A surface that mixes polar and greasy groups poses a double problem for a binder: polar groups taken out of water need new hydrogen-bond partners, while nonpolar ones need a close fit. The site considered here, on a bacterial RNA polymerase alpha subunit C-terminal domain-containing protein, sets amide, hydroxyl and carboxylate groups beside hydrocarbon side chains. The binder is a nanobody (VHH) of 120 residues. All structures and binding outcomes below are computed predictions, not laboratory measurements.

Target sequence: MEAKNTTSPFGKLGNPAQRALANAGITTLQQLSTFTEKEILKLHGMGKASLPILRSALEQVGLAFAG

Starting binder: EVQLVESGGGLVQAGGSLRLSCAASGFTVSSNFMTWYRQAPGKEREWVAAIDTDGGTRYADSVKGRFTISRDNSKNTVYLQMNSLKPEDTAVYYCNVELEDRPSPEGLYWGQGTQVTVSS

The two are predicted to dock like this:
Amino acid sequence: MEAKNTTSPFGKLGNPAQRALANAGITTLQQLSTFTEKEILKLHGMGKASLPILRSALEQVGLAFAG
Amino acid sequence: EVQLVESGGGLVQAGGSLRLSCAASGFTVSSNFMTWYRQAPGKEREWVAAIDTDGGTRYADSVKGRFTISRDNSKNTVYLQMNSLKPEDTAVYYCNVELEDRPSPEGLYWGQGTQVTVSS
């Protein structure tokens, strides 16, 4: 079973962080790049430990968090 | 073949306006999350605006109230209306799509960019 971009593009996240992104409708790195780190931390289930993982995933494709 | 072609850039005085176009082929604009980014010399690429499949829009704080993203589905084209331009808006502007049926990073497509220069 091939998952769409909902779990693979963000690196190795814990289940609460994966659910937080999915519930916010964030399924791609392009979408993630339109949010600030502060906005992402406000998502229910998103912890600070996920930010380095997400930042690294964005950098690999030449993107960064907004603002 | 996926292709994005930006146009409409140019030289404009501060306070002026420009309308950028991004003509798309190889995919349907209205079915995908479309973005504008910009990059000034020596700076990182910066997200500017986005339009979602439902027509919802988002903007970077630095451009809110001045820029408007829109699309014309009959022309398969995305627009960025830029008003009240400032010298700090000087950059190459790129449109971008990530096609969800292809995993990142190979699913990210960029145009060649169009130069916007705002003189004081």
């Amino acid at each position: 079973m091939e998952a769409k971009n909902t779990t693979s593009p963000f690196g190795k996240l814990g289940n609460p962080a994966q659910r937080a992104l999915a519930n916010a409708g964030i399924t791609t790195l392009q979408q993630l790049s339109t949010f600030t780190e502060k906005e992402i931390l406000k998502l229910h289930g998103m912890g600070k430990a996920s930010l380095p993982i997400l930042r690294s995933a964005l950098e690999q494709v030449g993107l960064a968090f907004a603002g | 073949e996926v292709q994005l072609v930006e146009s409409g850039g140019g030289l404009v005085q501060a306070g002026g306006s420009l309308r950028l176009s991004c003509a798309a082929s190889g995919f349907t604009v209205s079915s995908n999350f479309m973005t504008w980014y910009r990059q000034a010399p020596g700076k990182e690429r910066e997200w500017v605006a986005a339009i979602d499949t439902d027509g919802g829009t988002r903007y970077a704080d630095s451009v809110k109230g001045r820029f408007t993203i829109s699309r014309d589905n009959s022309k398969n084209t995305v627009y960025l209306q830029m008003n009240s331009l400032k010298p700090e808006d000087t950059a190459v502007y790129y449109c971008n799509v990530e096609l969800e049926d292809r995993p990142s990073p190979e699913g990210l497509y960029w145009g060649q960019g169009t130069q916007v220069t705002v003189s004081s």

Residues are numbered sequentially along each chain, without an antibody numbering scheme. At the start, binder F33, T35, N96 and E98 surround the target's helical Q30. Binder R58 reaches target T34, F35 and E39, while P105 and L108 lie against target V61. The framework contributes Y37, W47 and W110. Each variant is built on, and compared with, the best design so far, called the parent.

## Variant 1: E100K

Relative to the starting design, E100K makes the predicted interaction stronger. In CDR3, the glutamate hydrogen-bonds to target T27 and touches T28, both loop residues. Lysine keeps only the T28 contact, and binder Y37 settles more closely against target S33. Since the design improves despite a lost hydrogen bond, a carboxylate may be poorly suited to this spot. E100K is carried forward.

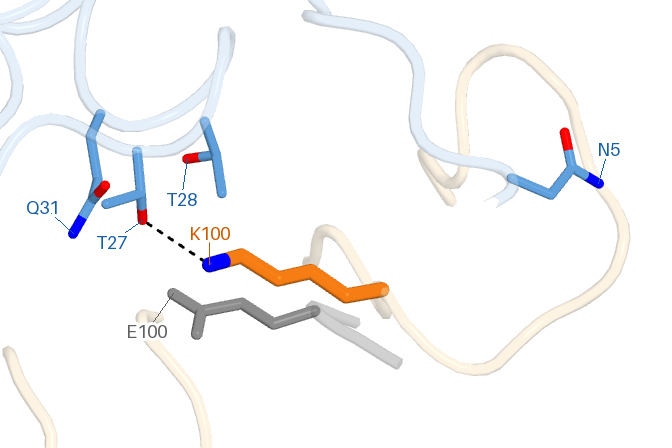
E100K near target N5, T27, T28 and Q31, with the old side chain gray, the new one orange and target residues blue. These views use one predicted model apiece and draw its polar contacts as dashes; the text follows the consensus of the predictions, so the two can differ.

## Variant 2: R58G

With R58G, binding is expected to go down. This CDR2 arginine hydrogen-bonds to the backbone of target T34, rests against F35 and forms a salt bridge with E39. Glycine has no side chain to do any of this, and the binder no longer finds a reliable placement. The parent keeps R58.

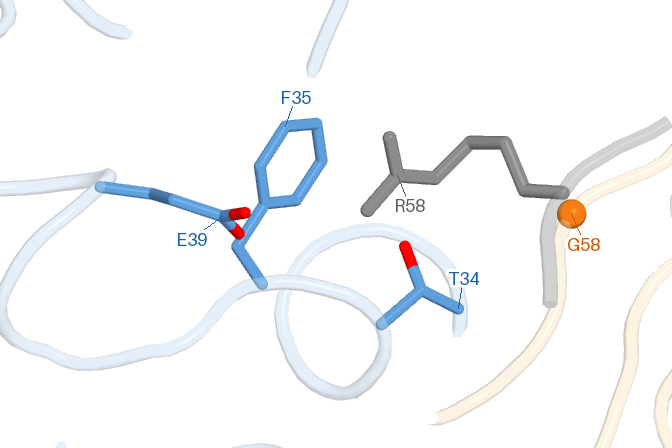
R58G beside target T34, F35 and E39.

## Variant 3: R58Y

According to the model, R58Y greatly decreases binding. Again the complex has no dependable arrangement. Tyrosine could in principle meet target F35 ring to ring, but it has no positive charge for E39, which suggests that bulk cannot replace the arginine's chemistry. The change is dropped.

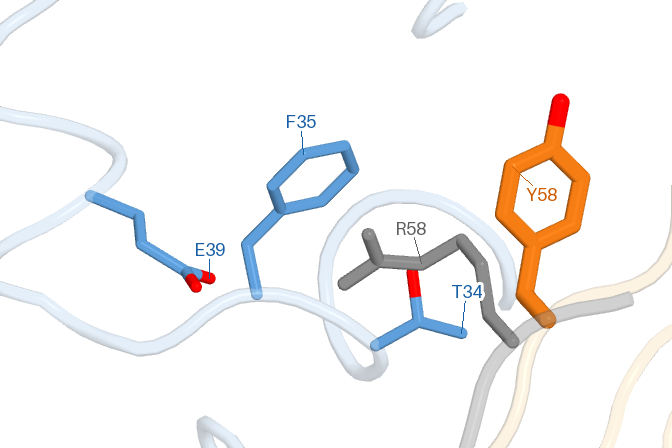
R58Y with target T34, F35 and E39.

## Variant 4: F33I

With F33I in place, the binder is predicted to hold the target less well. The CDR1 phenylalanine covers target Q30, Q31 and T34, and its backbone hydrogen-bonds to Q30. Isoleucine retains that bond but otherwise touches only Q31, and binder K100 loses contact with target T28. A short, branched side chain probably covers this helix less fully than a flat ring. F33 stays.

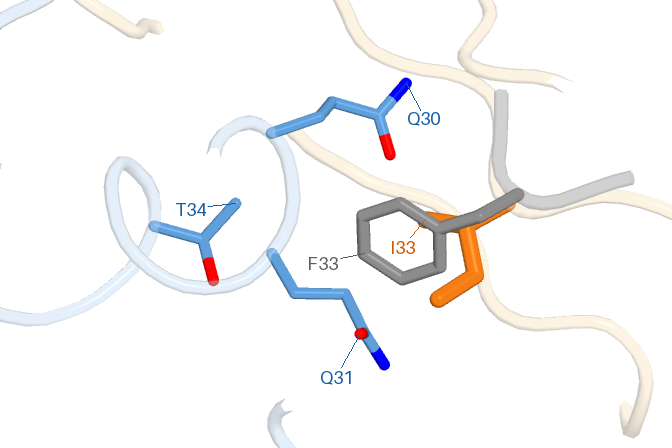
F33I next to target Q30, Q31 and T34.

## Variant 5: K100S

K100S leaves the predicted interaction about as strong as the parent's. Serine gives up the lysine's contact with target T28 and makes no lasting one of its own. The earlier gain at this position therefore seems to owe more to removing glutamate than to adding a positive charge. The parent retains K100.

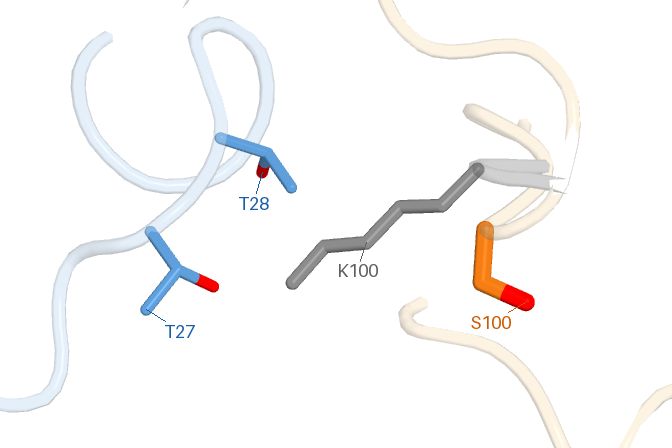
K100S near target T27 and T28.

## Variant 6: E98L

If E98L is applied, modelled binding stays roughly flat. The CDR3 glutamate touches target T28 and Q30 and accepts hydrogen bonds from the backbone of L29 and Q30. Leucine cannot make these bonds, and it lies against Q30 and V61 as the binder shifts. Binder T35 loses target Q30, and Y37 loses its bond to S33. In exchange, binder D52 bonds to target Q31, R58 presses against T34 and S104 reaches V61. The gains and losses appear to cancel, and E98 is kept.

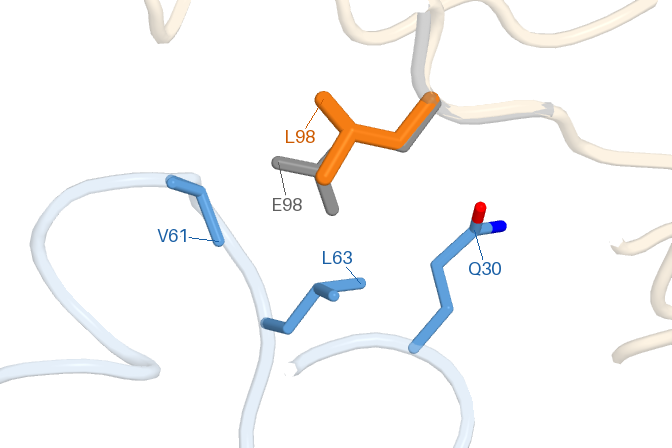
E98L with target Q30, V61 and L63, the old binder superimposed on the new pose.

## Variant 7: F33T + R58Q

The model indicates that F33T + R58Q sharply decreases binding. The binder has no well-defined position on the target. Threonine removes the ring over target Q30, Q31 and T34, while glutamine removes the charge facing E39. Either could be harmful, and their effects cannot be separated here. Neither is retained.

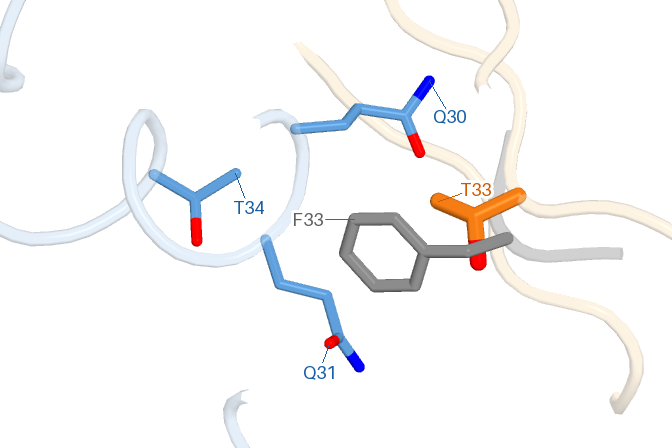
The F33T change of this pair, with target Q30, Q31 and T34.

## Variant 8: T35H

Carrying T35H, the binder is predicted to bind far worse. The CDR1 threonine both touches and hydrogen-bonds to target Q30, and with histidine no credible complex emerges. Histidine can form hydrogen bonds too, but its ring is probably too large for the crowded space around Q30. T35 remains.

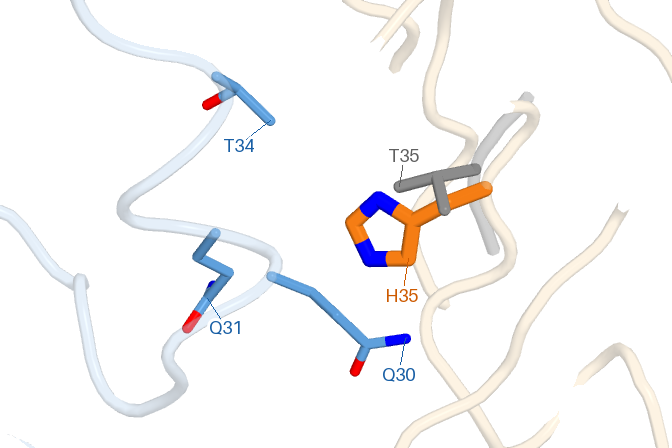
T35H beside target Q30, Q31 and T34.

## Variant 9: F33L + L108Q

Compared with the parent, F33L + L108Q makes the computed interaction much weaker. Leucine replaces the ring on the target's Q30 helix, and glutamine puts a polar amide where the CDR3 leucine meets target V61 and L63. The binder's placement becomes uncertain. Both changes plausibly spoil a close fit, but neither can be blamed individually, and the pair is discarded.

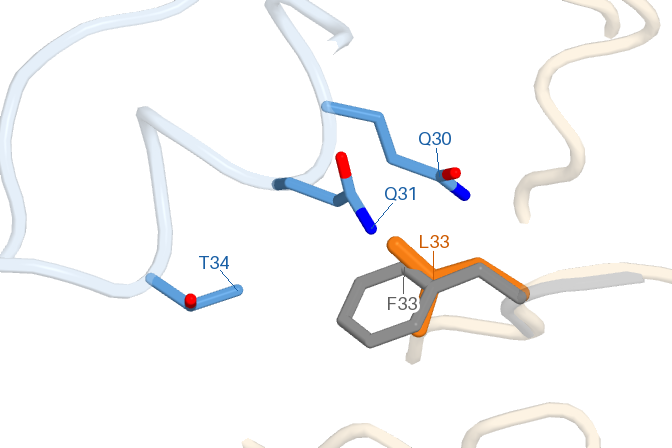
The F33L change with target Q30, Q31 and T34, the variant superimposed on the earlier design's pose.

## Variant 10: S104P

With S104P, predicted binding goes up. The CDR3 serine has no persistent contact, whereas proline lies against target L29. Neighbouring binder P105 now rests on target V61, although K100 loses T28. Proline offers a nonpolar ring to a nonpolar patch and restricts the backbone, so it may both improve the fit and steady the loop. S104P joins the parent.

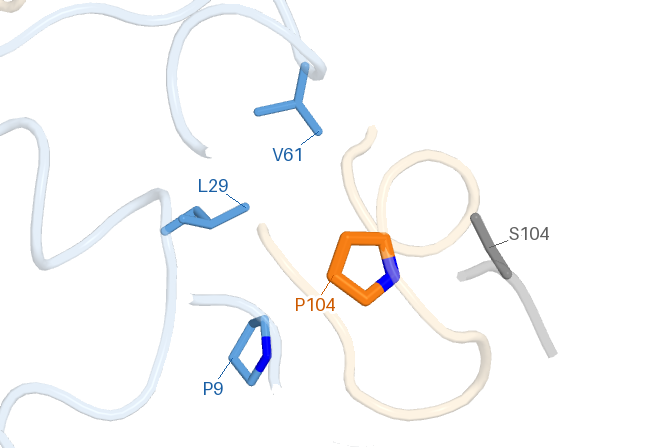
S104P near target P9, L29 and V61, the old binder superimposed on the new pose.

## Variant 11: F33W + A50R

According to the model, F33W + A50R increases binding. Tryptophan keeps the backbone bond to target Q30 and the contact with Q31, and reaches F35, though it no longer lies against Q30 and T34. In CDR2, alanine only grazes target T34, while arginine both rests against it and hydrogen-bonds to it. Binder K100 regains target T28, and N96 loses a hydrogen bond to Q30.

The changes look complementary, with arginine covering the threonine that the ring leaves, but neither is tested alone. Both are carried forward.

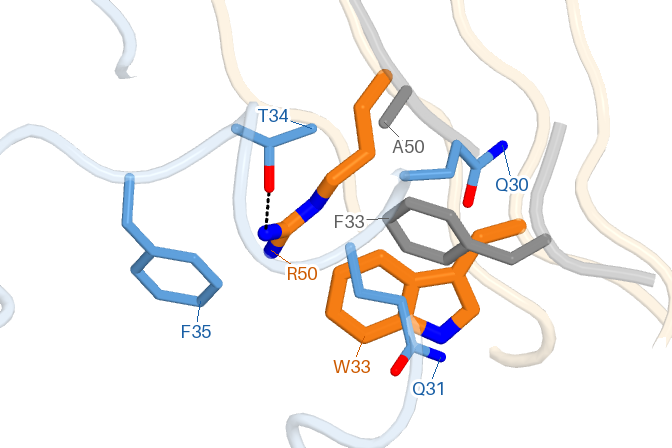
F33W + A50R with target Q30, Q31, T34 and F35.

## Variant 12: E98Q

With E98Q in place, the binder is expected to bind less well. Glutamine reproduces the glutamate's contacts with target T28 and Q30 and its bonds to the L29 and Q30 backbone. Elsewhere, binder T35 loses its bond to target Q30, and P105 leaves V61. A neutral amide may anchor this pose less firmly than a carboxylate. Charge cannot be a strict requirement, however, since leucine is tolerated in a shifted pose on an earlier parent. E98 stays.

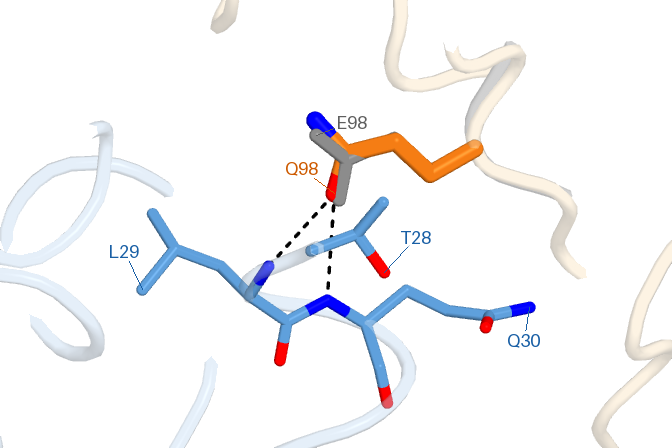
E98Q beside target T28, L29 and Q30.

## Variant 13: L108Y

Relative to the parent, L108Y makes the predicted interaction far weaker. Leucine fits against target V61 and L63, and with tyrosine the model cannot place the binder with confidence. The longer, rigid ring and its hydroxyl probably fit this nonpolar patch poorly. L108 is retained.

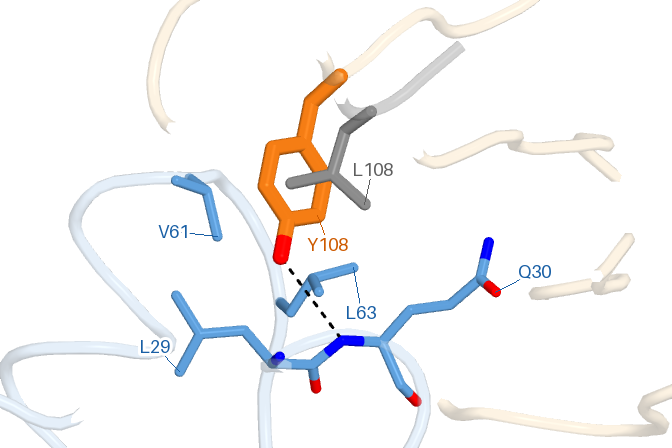
L108Y with target L29, Q30, V61 and L63.

## Variant 14: R58G

If R58G is applied to the present parent, modelled binding falls steeply. Glycine forfeits the bond to the target's T34 backbone and the salt bridge with E39. Binder R50 takes over the backbone bond and touches target F35, but does not pair with E39. Binder T35 also loses its bond to target Q30, and P105 loses V61. The nearby arginine thus seems unable to replace a positive charge at position 58, and the change is dropped.

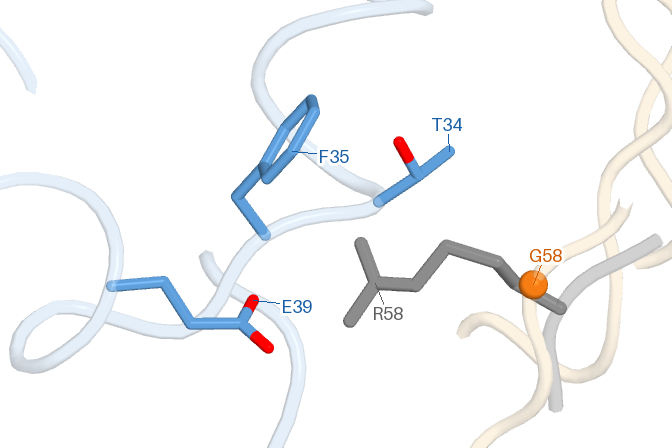
R58G in the parent containing R50, with target T34, F35 and E39.

## Variant 15: R58K

The model finds that R58K increases binding. Lysine preserves both the bond to the target's T34 backbone and the salt bridge with E39. It also lies against F35, a contact that arginine lacks in this parent. Unlike glycine, tyrosine and glutamine, it keeps the charge, and its slimmer tip may fit better beside binder W33 and R50. R58K is carried forward.

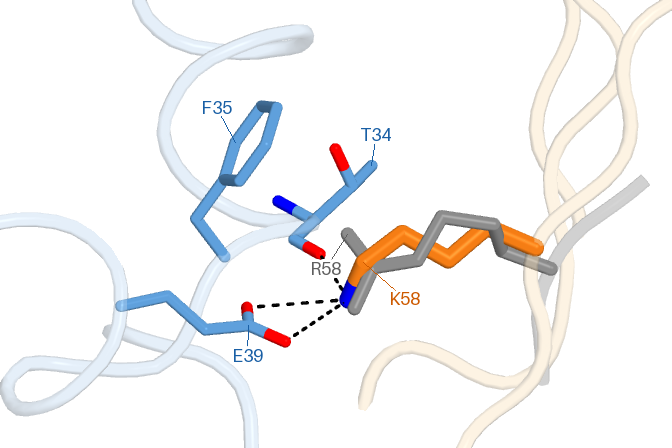
R58K next to target T34, F35 and E39.

## Variant 16: G56R

With G56R in place, the binder is predicted to bind about as well as before. Neither glycine nor arginine at this CDR2 position makes a lasting contact with the target. Added positive charge apparently does little without a partner in reach. G56 is kept.

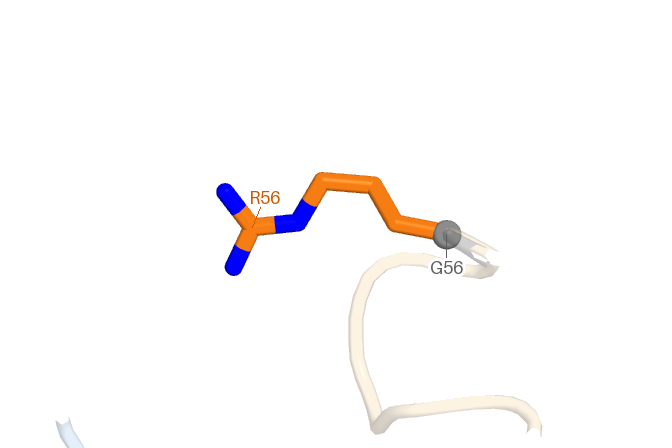
G56R, with no target residue close enough to be drawn.

## Variant 17: D101Y

Compared with the parent, D101Y makes the computed interaction weaker. Neither side chain at this CDR3 position steadily touches the target, so contacts do not explain the loss. An indirect effect on the loop's shape is possible. D101 stays.

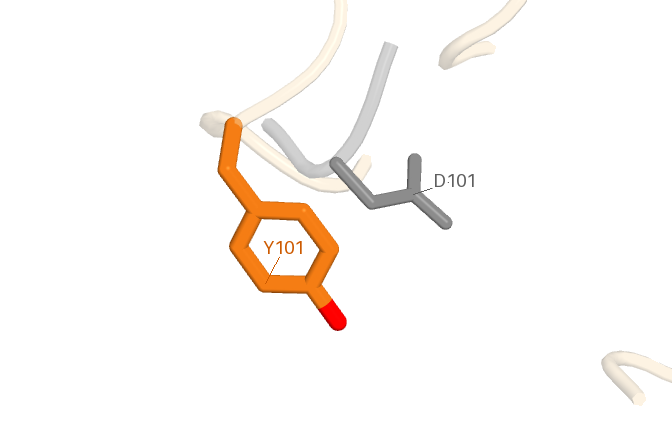
D101Y, with no target residue near enough to be shown.

## The resulting design

The best design is variant 15, which carries F33W + A50R + R58K + E100K + S104P. It is predicted to bind far better than the starting binder, and its interface is modelled with confidence. In this complex, binder K100 hydrogen-bonds to target T27 as well as touching T28, and P104 meets both P9 and L29.

Final binder: EVQLVESGGGLVQAGGSLRLSCAASGFTVSSNWMTWYRQAPGKEREWVARIDTDGGTKYADSVKGRFTISRDNSKNTVYLQMNSLKPEDTAVYYCNVELKDRPPPEGLYWGQGTQVTVSS

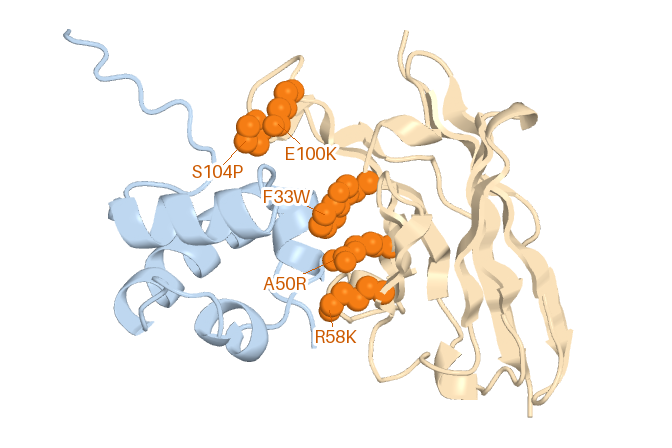
The whole final complex, with the target pale blue, the binder pale orange and the side chains that differ from the start as orange spheres.

## What this target wants

Around the target's Q30 helix, the predictions favor an aromatic ring at binder position 33 and a small hydrogen-bonding threonine at 35. Glutamate at 98 suits the backbone of target L29 and Q30, although leucine does about as well in a shifted pose. Toward target T34, F35 and E39, they favor a long, positively charged side chain at 58, with lysine preferred once W33 and R50 are present. Those two residues are supported only as a pair.

On the nonpolar patch of target P9, L29, V61 and L63, the favored residues are compact: proline at binder position 104 and leucine at 108, alongside the unchanged P105. Framework Y37, W47 and W110 complete the interface, but no alternatives to them are tested.

The predictions argue against uncharged residues at 58, isoleucine at 33, histidine at 35, tyrosine at 108, glutamine at 98 and glutamate at 100. They also disfavor tyrosine at 101, even though that position makes no steady contact with the target.